Designing a nanobody against the chaperone FliS

An arginine stands on a helix of the target, next to an aspartate and just beyond a stretch rich in leucine, isoleucine and methionine. The target is the flagellar secretion chaperone FliS from Candidatus Brocadiales, and the binder is a nanobody. Every structure and outcome here comes from computed predictions of the interface, with no affinity measured.

The target sequence is: MKPQKPDSYRKTQIETANPATLIIMLFDRAIALLDKAKKEIQEKDYEQKGYSLTKANEIIAELASSLDMEKGGEIATSLKRLYGFVIQQILDADMNLNTNAIDNAKKVVSELRESWASIKDNPDAVPQNSDNTTSNVDLSG

The starting nanobody is: EVQLVESGGGLVQAGGSLRLSCVASGITIEHDQLAWYRQPPGNERDWVATIFREYKYYADSVKGRFTVSRDNAKNTLYLQMNSLEPEDTATYYCWDEDNEIWGQGTLVTVSS

Co-folded model of the target and the binder:
């Protein structure tokens, strides 16, 4: 019997990670998966391309869901629209083997990633210096 | 063709150390999210540690004792296990999240 895919893998990471660092990591993950899918389309590895795009979509959907629970107002609404656009581009890439749609999705996710990285460096960072130091120590270690 | 192969398991006394390796072939793991899991005898597979780029995460039960790392030139994932306890006895598996591949496992037995 094959070992099953871990059901709680992503939930476990969310529960144990610093929230700002987790969000940035999820953007980096989505970008890496989009790059992988583009290469898989070029190599005609359509089964793996499907896995890569599905995983990227799951990450974006989870980010959108987290935003709904924790934040309101115009910023949350605008971010949800951007996530919806990314989801649509990923679906187009999957259905039509459209690498331009991957590029579009990647551009939006990269811009969001940079915006979140800028926010992480603000004075609103977690009051525990050890959490901020731990995030910065990733760069040193 | 694509596989992950763990090694480095064995019998060790409590308080000892082991270093596990997971060598990937048929894929390049540099950009993947990778993890270690363990399955104690008669139990379900439990998460141990995750690495993606510079991001590293650990289960509370191993934090401070275990260190995950990788060597991209050798296409290899590592788990350094220090201060081992009998409760760490398990078969240890590496997991590539991006390709959804399990290794075959390596048994670690910690005697009291």

Numbering runs sequentially along each chain, without an antibody scheme. The arginine is target R29, and the nanobody initially meets it with Q33 in CDR1, F52 in CDR2 and D98 in CDR3. CDR2 also covers target M25 and D28, while CDR3 and the framework hold the target's N-terminal segment. All mutations are in the binder. Each mutant is compared with the template, the best design so far.

With Y55G and E97D, predicted binding is much weaker. In the template, binder Y55 rests on target M25 and hydrogen bonds to D28, while binder E97 forms a salt bridge with target K55. Glycine removes the ring and aspartate shortens the acid's reach. The mutant has no reliable pose, so neither loss can be singled out.

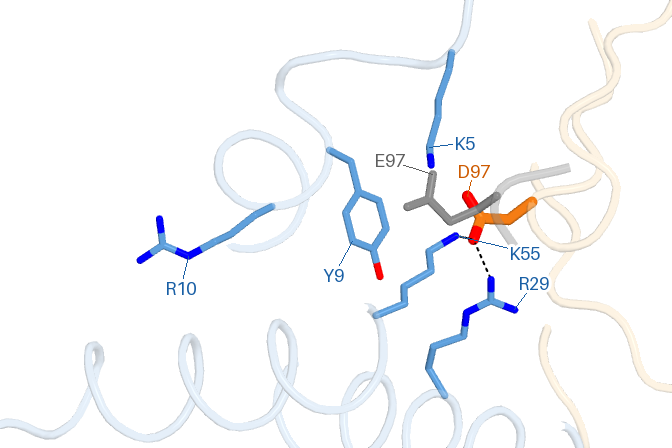
E97D, with the old side chain in gray, the new one in orange, and target residues including R29 and K55 in blue. Each close-up shows one of several predicted models, with close polar atoms joined by dashes; the text goes by what most predictions agree on, which may be fewer bonds.

The mutant H31Y, K56S, E97D is less likely to bind, by the model. Binder H31 in CDR1 and K56 in CDR2 have no consistent target contacts, so only E97D alters an established one. That casts suspicion on the shorter acid, but no dependable pose is available to check it.

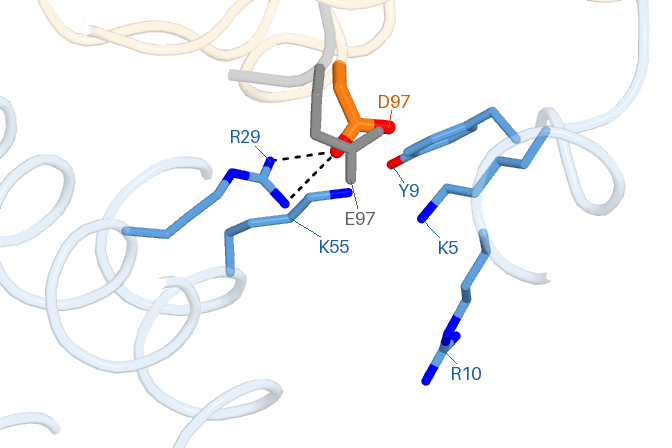
E97D near target K5, Y9, R29 and K55.

Combining R53Q, Y55G and E97D gives weaker predicted binding. Binder R53 forms a salt bridge with target D28, so this mutant gives up the charge pair along with the tyrosine's hydrogen bond. Its placement is uncertain, and the contacts cannot explain why it suffers less than Y55G and E97D alone.

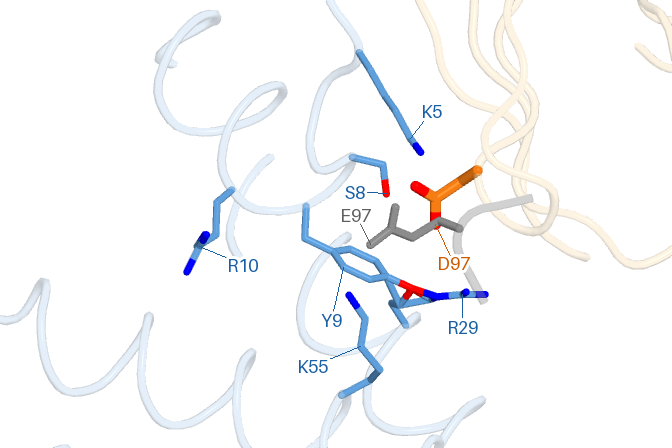
E97D beside target S8, Y9, R29 and K55.

For A35I with D98E, predicted binding is far weaker. Binder A35 in CDR1 makes no steady target contact, whereas D98 pairs with target R29. Isoleucine might crowd the nanobody's own fold, or glutamate might misplace the charge, but the model settles on no pose that could distinguish these ideas.

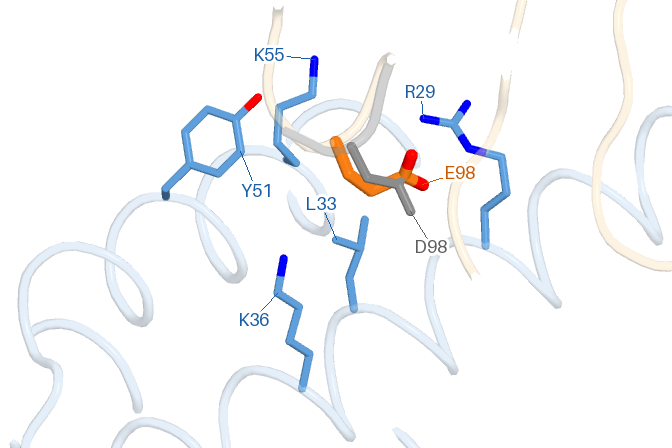
D98E with target R29, K36 and K55.

Q33W together with E97D makes predicted binding much stronger. Binder Q33 touched and hydrogen bonded to target R29; tryptophan lies against target Y9, M25, L26 and R29. Binder D97 exchanges the old contacts with target K55 for a salt bridge to R29 and hydrogen bonds to S8 and Y9. Binder D98 also gains a salt bridge to target K36.

The broad indole plausibly covers greasy surface that glutamine could not. Since E97D also appears in the earlier, poorer mutants, the tryptophan is a likely contributor, though it is never tested alone. Both mutations enter the template.

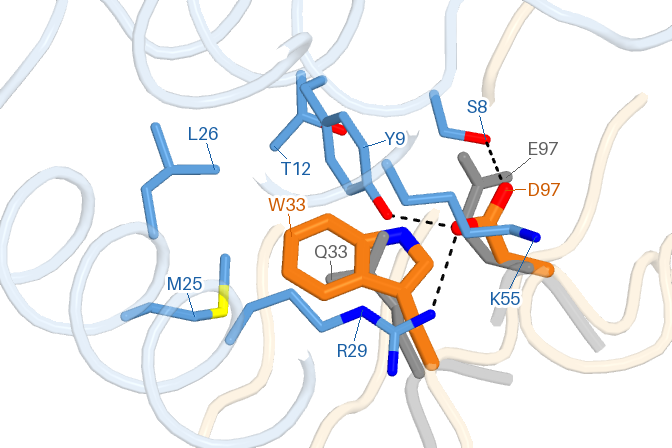
Q33W and E97D among target Y9, M25, L26 and R29.

Adding R53Q, K56S and Y57V in CDR2 yields stronger predicted binding. By now binder R53 only grazes target D28 and A32, so glutamine sacrifices little, and S56 makes only faint contact. Binder Y57 spread across target T16, P19, T21, L22 and M25, with hydrogen bonds to T21 and the L22 backbone. Valine gives up those bonds and sits against N18, T21, L22 and M25.

Nearby, binder W33 reaches target L22 and the backbone of binder Y58 bonds to target T16, while binder Y55 leaves target D28. A compact side chain may let the loop settle more snugly, although the gain belongs to the mutations as a group. All three are carried forward.

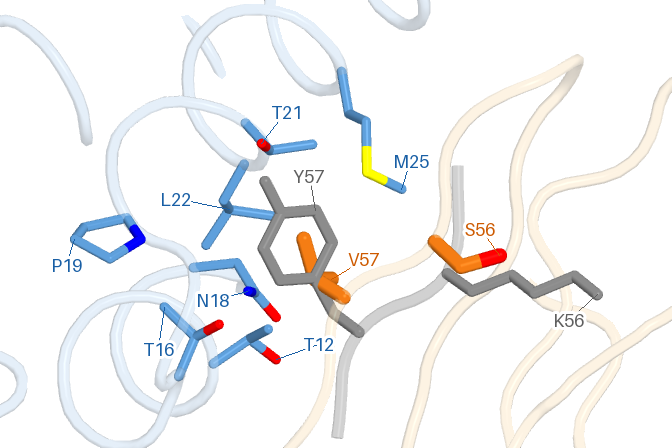
Y57V and K56S by target N18, T21, L22 and M25.

The mutant F52L, S56P, Y58A is much less likely to bind, by the model. In the template, binder F52 leans on target D28 and R29, and the backbone of binder Y58 bonds to target T16, A17 and N18. Proline could distort this part of CDR2 just as two rings are removed, but no trustworthy pose emerges.

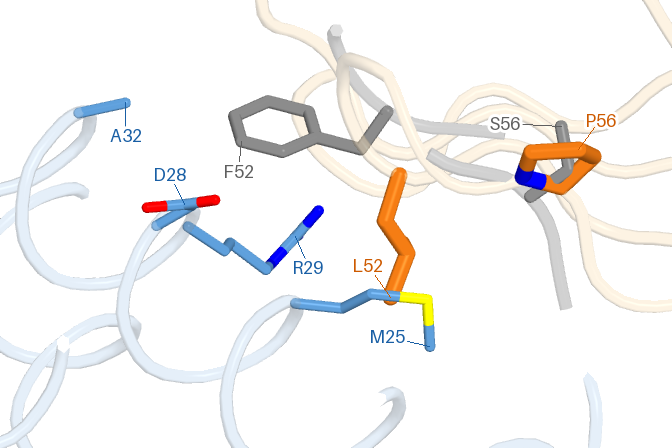
F52L and S56P, shown with target M25, D28, R29 and A32.

With V57D and W95I, predicted binding is far weaker. The pose shifts, and binder D57 leaves the patch around target L22 and M25 for Q13 and T16. In CDR3, binder W95 lay against target K5 and P6, but isoleucine finds no lasting contact. Burying a carboxylate on nonpolar surface is costly, which may explain the movement; losing the indole could add to it.

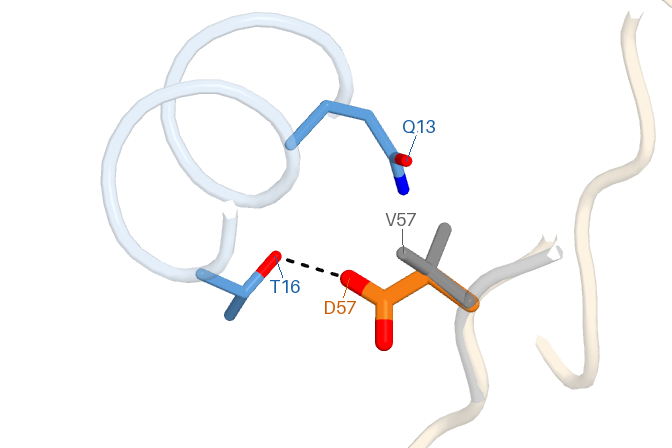
V57D near target Q13 and T16, with the old binder laid onto the new pose.

F52S, Y58L and A59E also lead to much weaker predicted binding. Serine at binder 52 loses the contact with target D28 and R29, and leucine at 58 lacks the backbone bonds to target T16, A17 and N18. Binder E59 does touch target E15, but that brings acids together. Binder E54 gains a salt bridge to target R113 while approaching the like charge of D28.

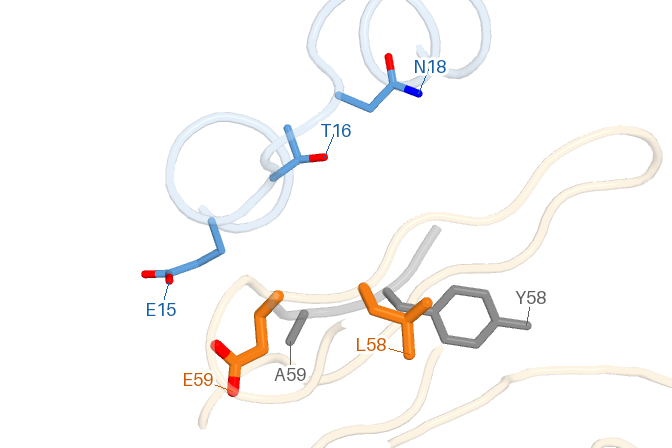
Y58L and A59E alongside target E15, T16 and N18.

For Y55L with A59V, predicted binding is essentially unchanged. Leucine keeps the tyrosine's contacts with target T21, I24 and M25 but cannot make its hydrogen bond to target R113. Binder 59 stays marginal, brushing target E15. This suggests that nonpolar coverage matters more at binder 55 than the hydroxyl does. The template stays as it is.

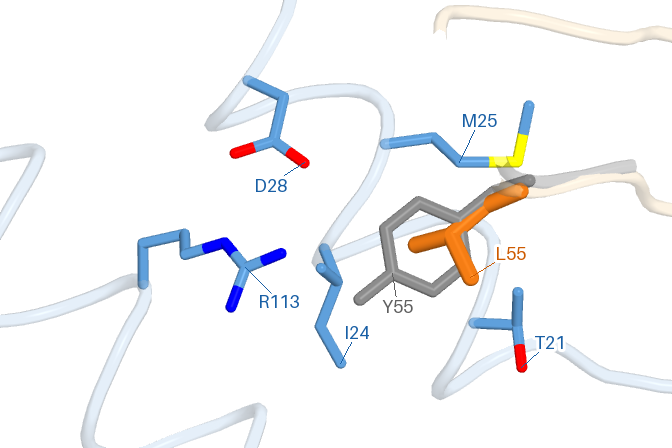
Y55L with target T21, I24, M25 and R113.

T50L, Y55W and Y58F make the nanobody far less likely to bind, by the model. Binder 50 in CDR2 moves from a slight touch on target M25 to contact with T12. Binder W55 keeps the nonpolar contacts and hydrogen bonds to target D28 in place of R113. Binder F58 retains only the backbone bond to target A17, and binder W33 loses target Y9 and L22. The added bulk may be unseating neighboring residues.

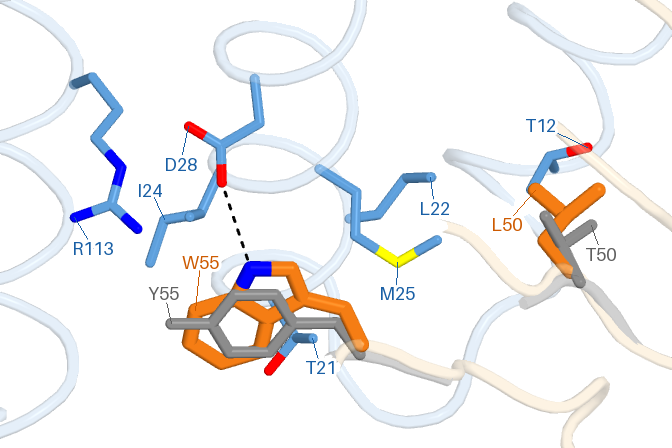
Y55W and T50L around target T12, I24, M25 and D28.

When W33F is paired with D98W, predicted binding is much weaker. Phenylalanine offers less surface than the indole spanning target Y9, L22, M25, L26 and R29, and tryptophan at binder 98 cannot form the salt bridge to R29. Either could matter, and the model finds no convincing placement.

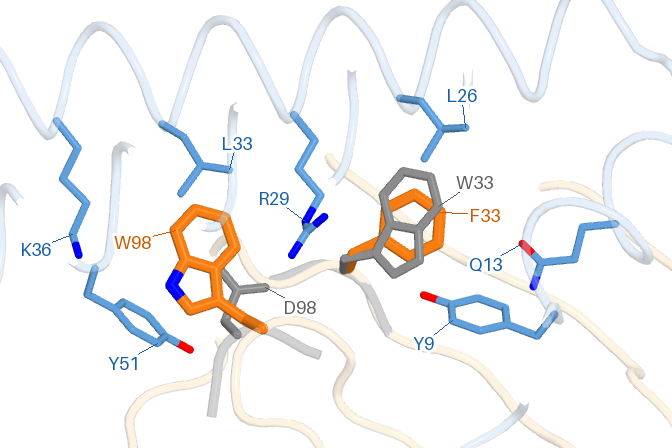
W33F and D98W with target Y9, L26, R29 and K36.

The mutant F52L, Y55H shows weaker predicted binding. Binder L52 keeps target R29 but exchanges D28 for M25. Binder H55 holds target T21 and M25 while losing I24 and the bond to R113. Leucine at 55 lost that bond too without an overall penalty, so reduced nonpolar coverage or the missing ring at 52 seems a likelier cause.

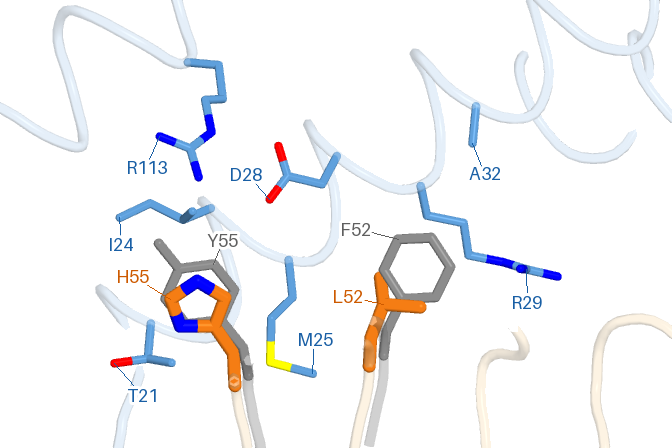
Y55H and F52L facing target I24, M25, D28 and R29.

With Y55W, Y58Q and D98Y, the nanobody is less likely to bind, by the model. Binder W55 again bonds to target D28, and binder Q58 loses the backbone bond to target N18. Binder Y98 abandons the salt bridge with target R29, lying against target L33, K36 and Y51 and hydrogen bonding to Q48 and S52. A wider footprint does not ensure a better prediction.

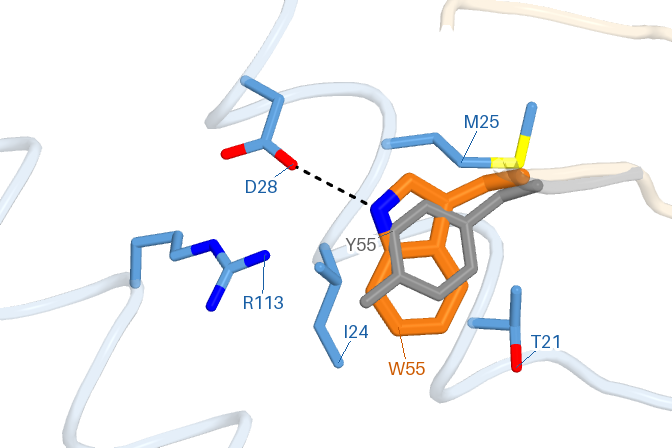
Y55W next to target T21, I24, M25 and D28.

T50I, F52L and Y58F give far weaker predicted binding. Binder I50 and L52 both gain contact with target M25, but F58 loses its backbone bonds and merely skims target T16 and A17. Binder D97 also loses its bond to target Y9. The extra packing may come at the expense of the loop's alignment, though the contacts leave the cause open.

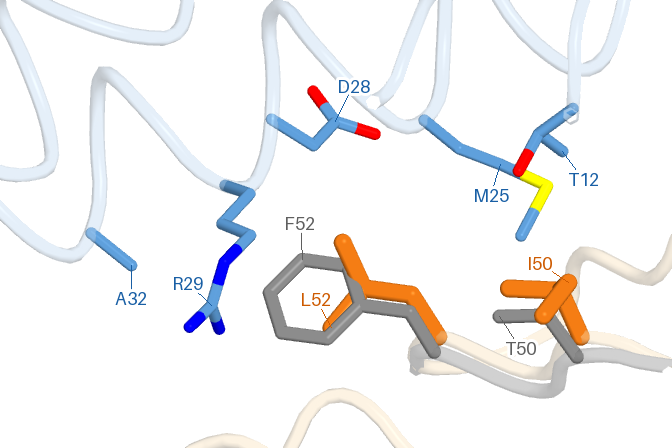
F52L and T50I near target M25, D28 and R29.

For Y58I, W95A and D98Y, predicted binding is much weaker. These mutations alter the binder residue that bonds to the target's T16 to N18 loop, remove the ring over target K5 and P6, and take away an acid paired with target R29. Without a credible pose, their effects cannot be separated.

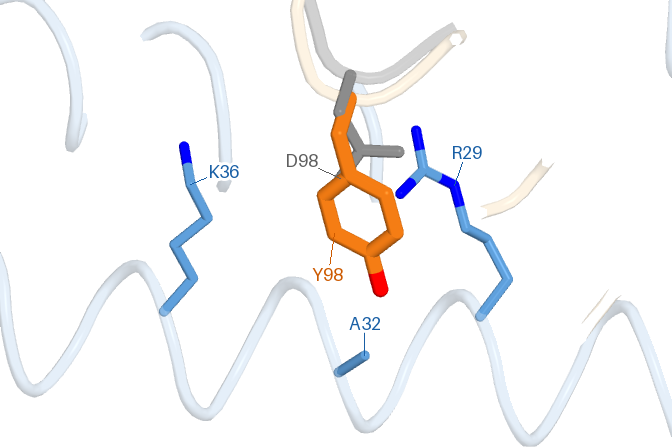
D98Y with target R29, A32 and K36.

The best design overall carries Q33W, R53Q, K56S, Y57V and E97D. Its modelled interface is confident, and its predicted binding is much stronger than that of the start.

Its sequence is: EVQLVESGGGLVQAGGSLRLSCVASGITIEHDWLAWYRQPPGNERDWVATIFQEYSVYADSVKGRFTVSRDNAKNTLYLQMNSLEPEDTATYYCWDDDNEIWGQGTLVTVSS

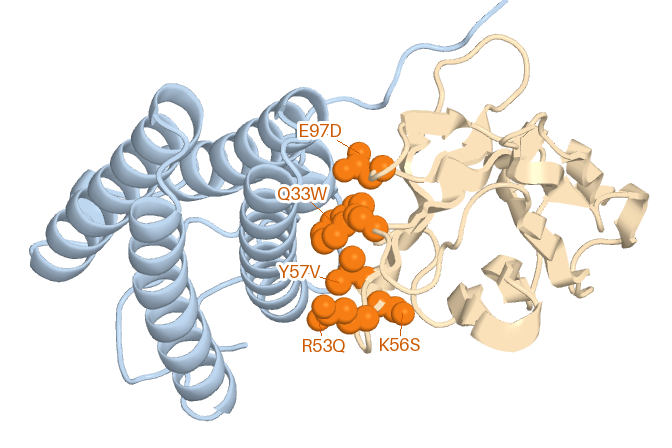
The final complex, with the target in pale blue, the binder in pale orange and side chains that differ from the start as orange spheres.

The predictions favor a nonpolar center with charge pairs beside it. Over target L22, M25 and L26, they favor tryptophan at binder 33 and a compact valine at 57. Binder 55 suits tyrosine or leucine against target I24 and M25, and phenylalanine at 52 lies against D28 and R29. Acids at binder 97, 98 and 100 meet target R29, K55 and K5. Binder Y58 holds the target's T16 to N18 loop through its backbone, while binder Y37, R45, W95 and W102 cover the target's P3 to P6 segment and binder W47 rests on target T12, E15 and T16.

The predictions disfavor mutants with an acid at binder 57, smaller side chains at 33, 52 or 95, extra bulk at 50, or a replacement for Y58 or D98. Because these mutations always come in groups, each is a caution about its position rather than an isolated effect.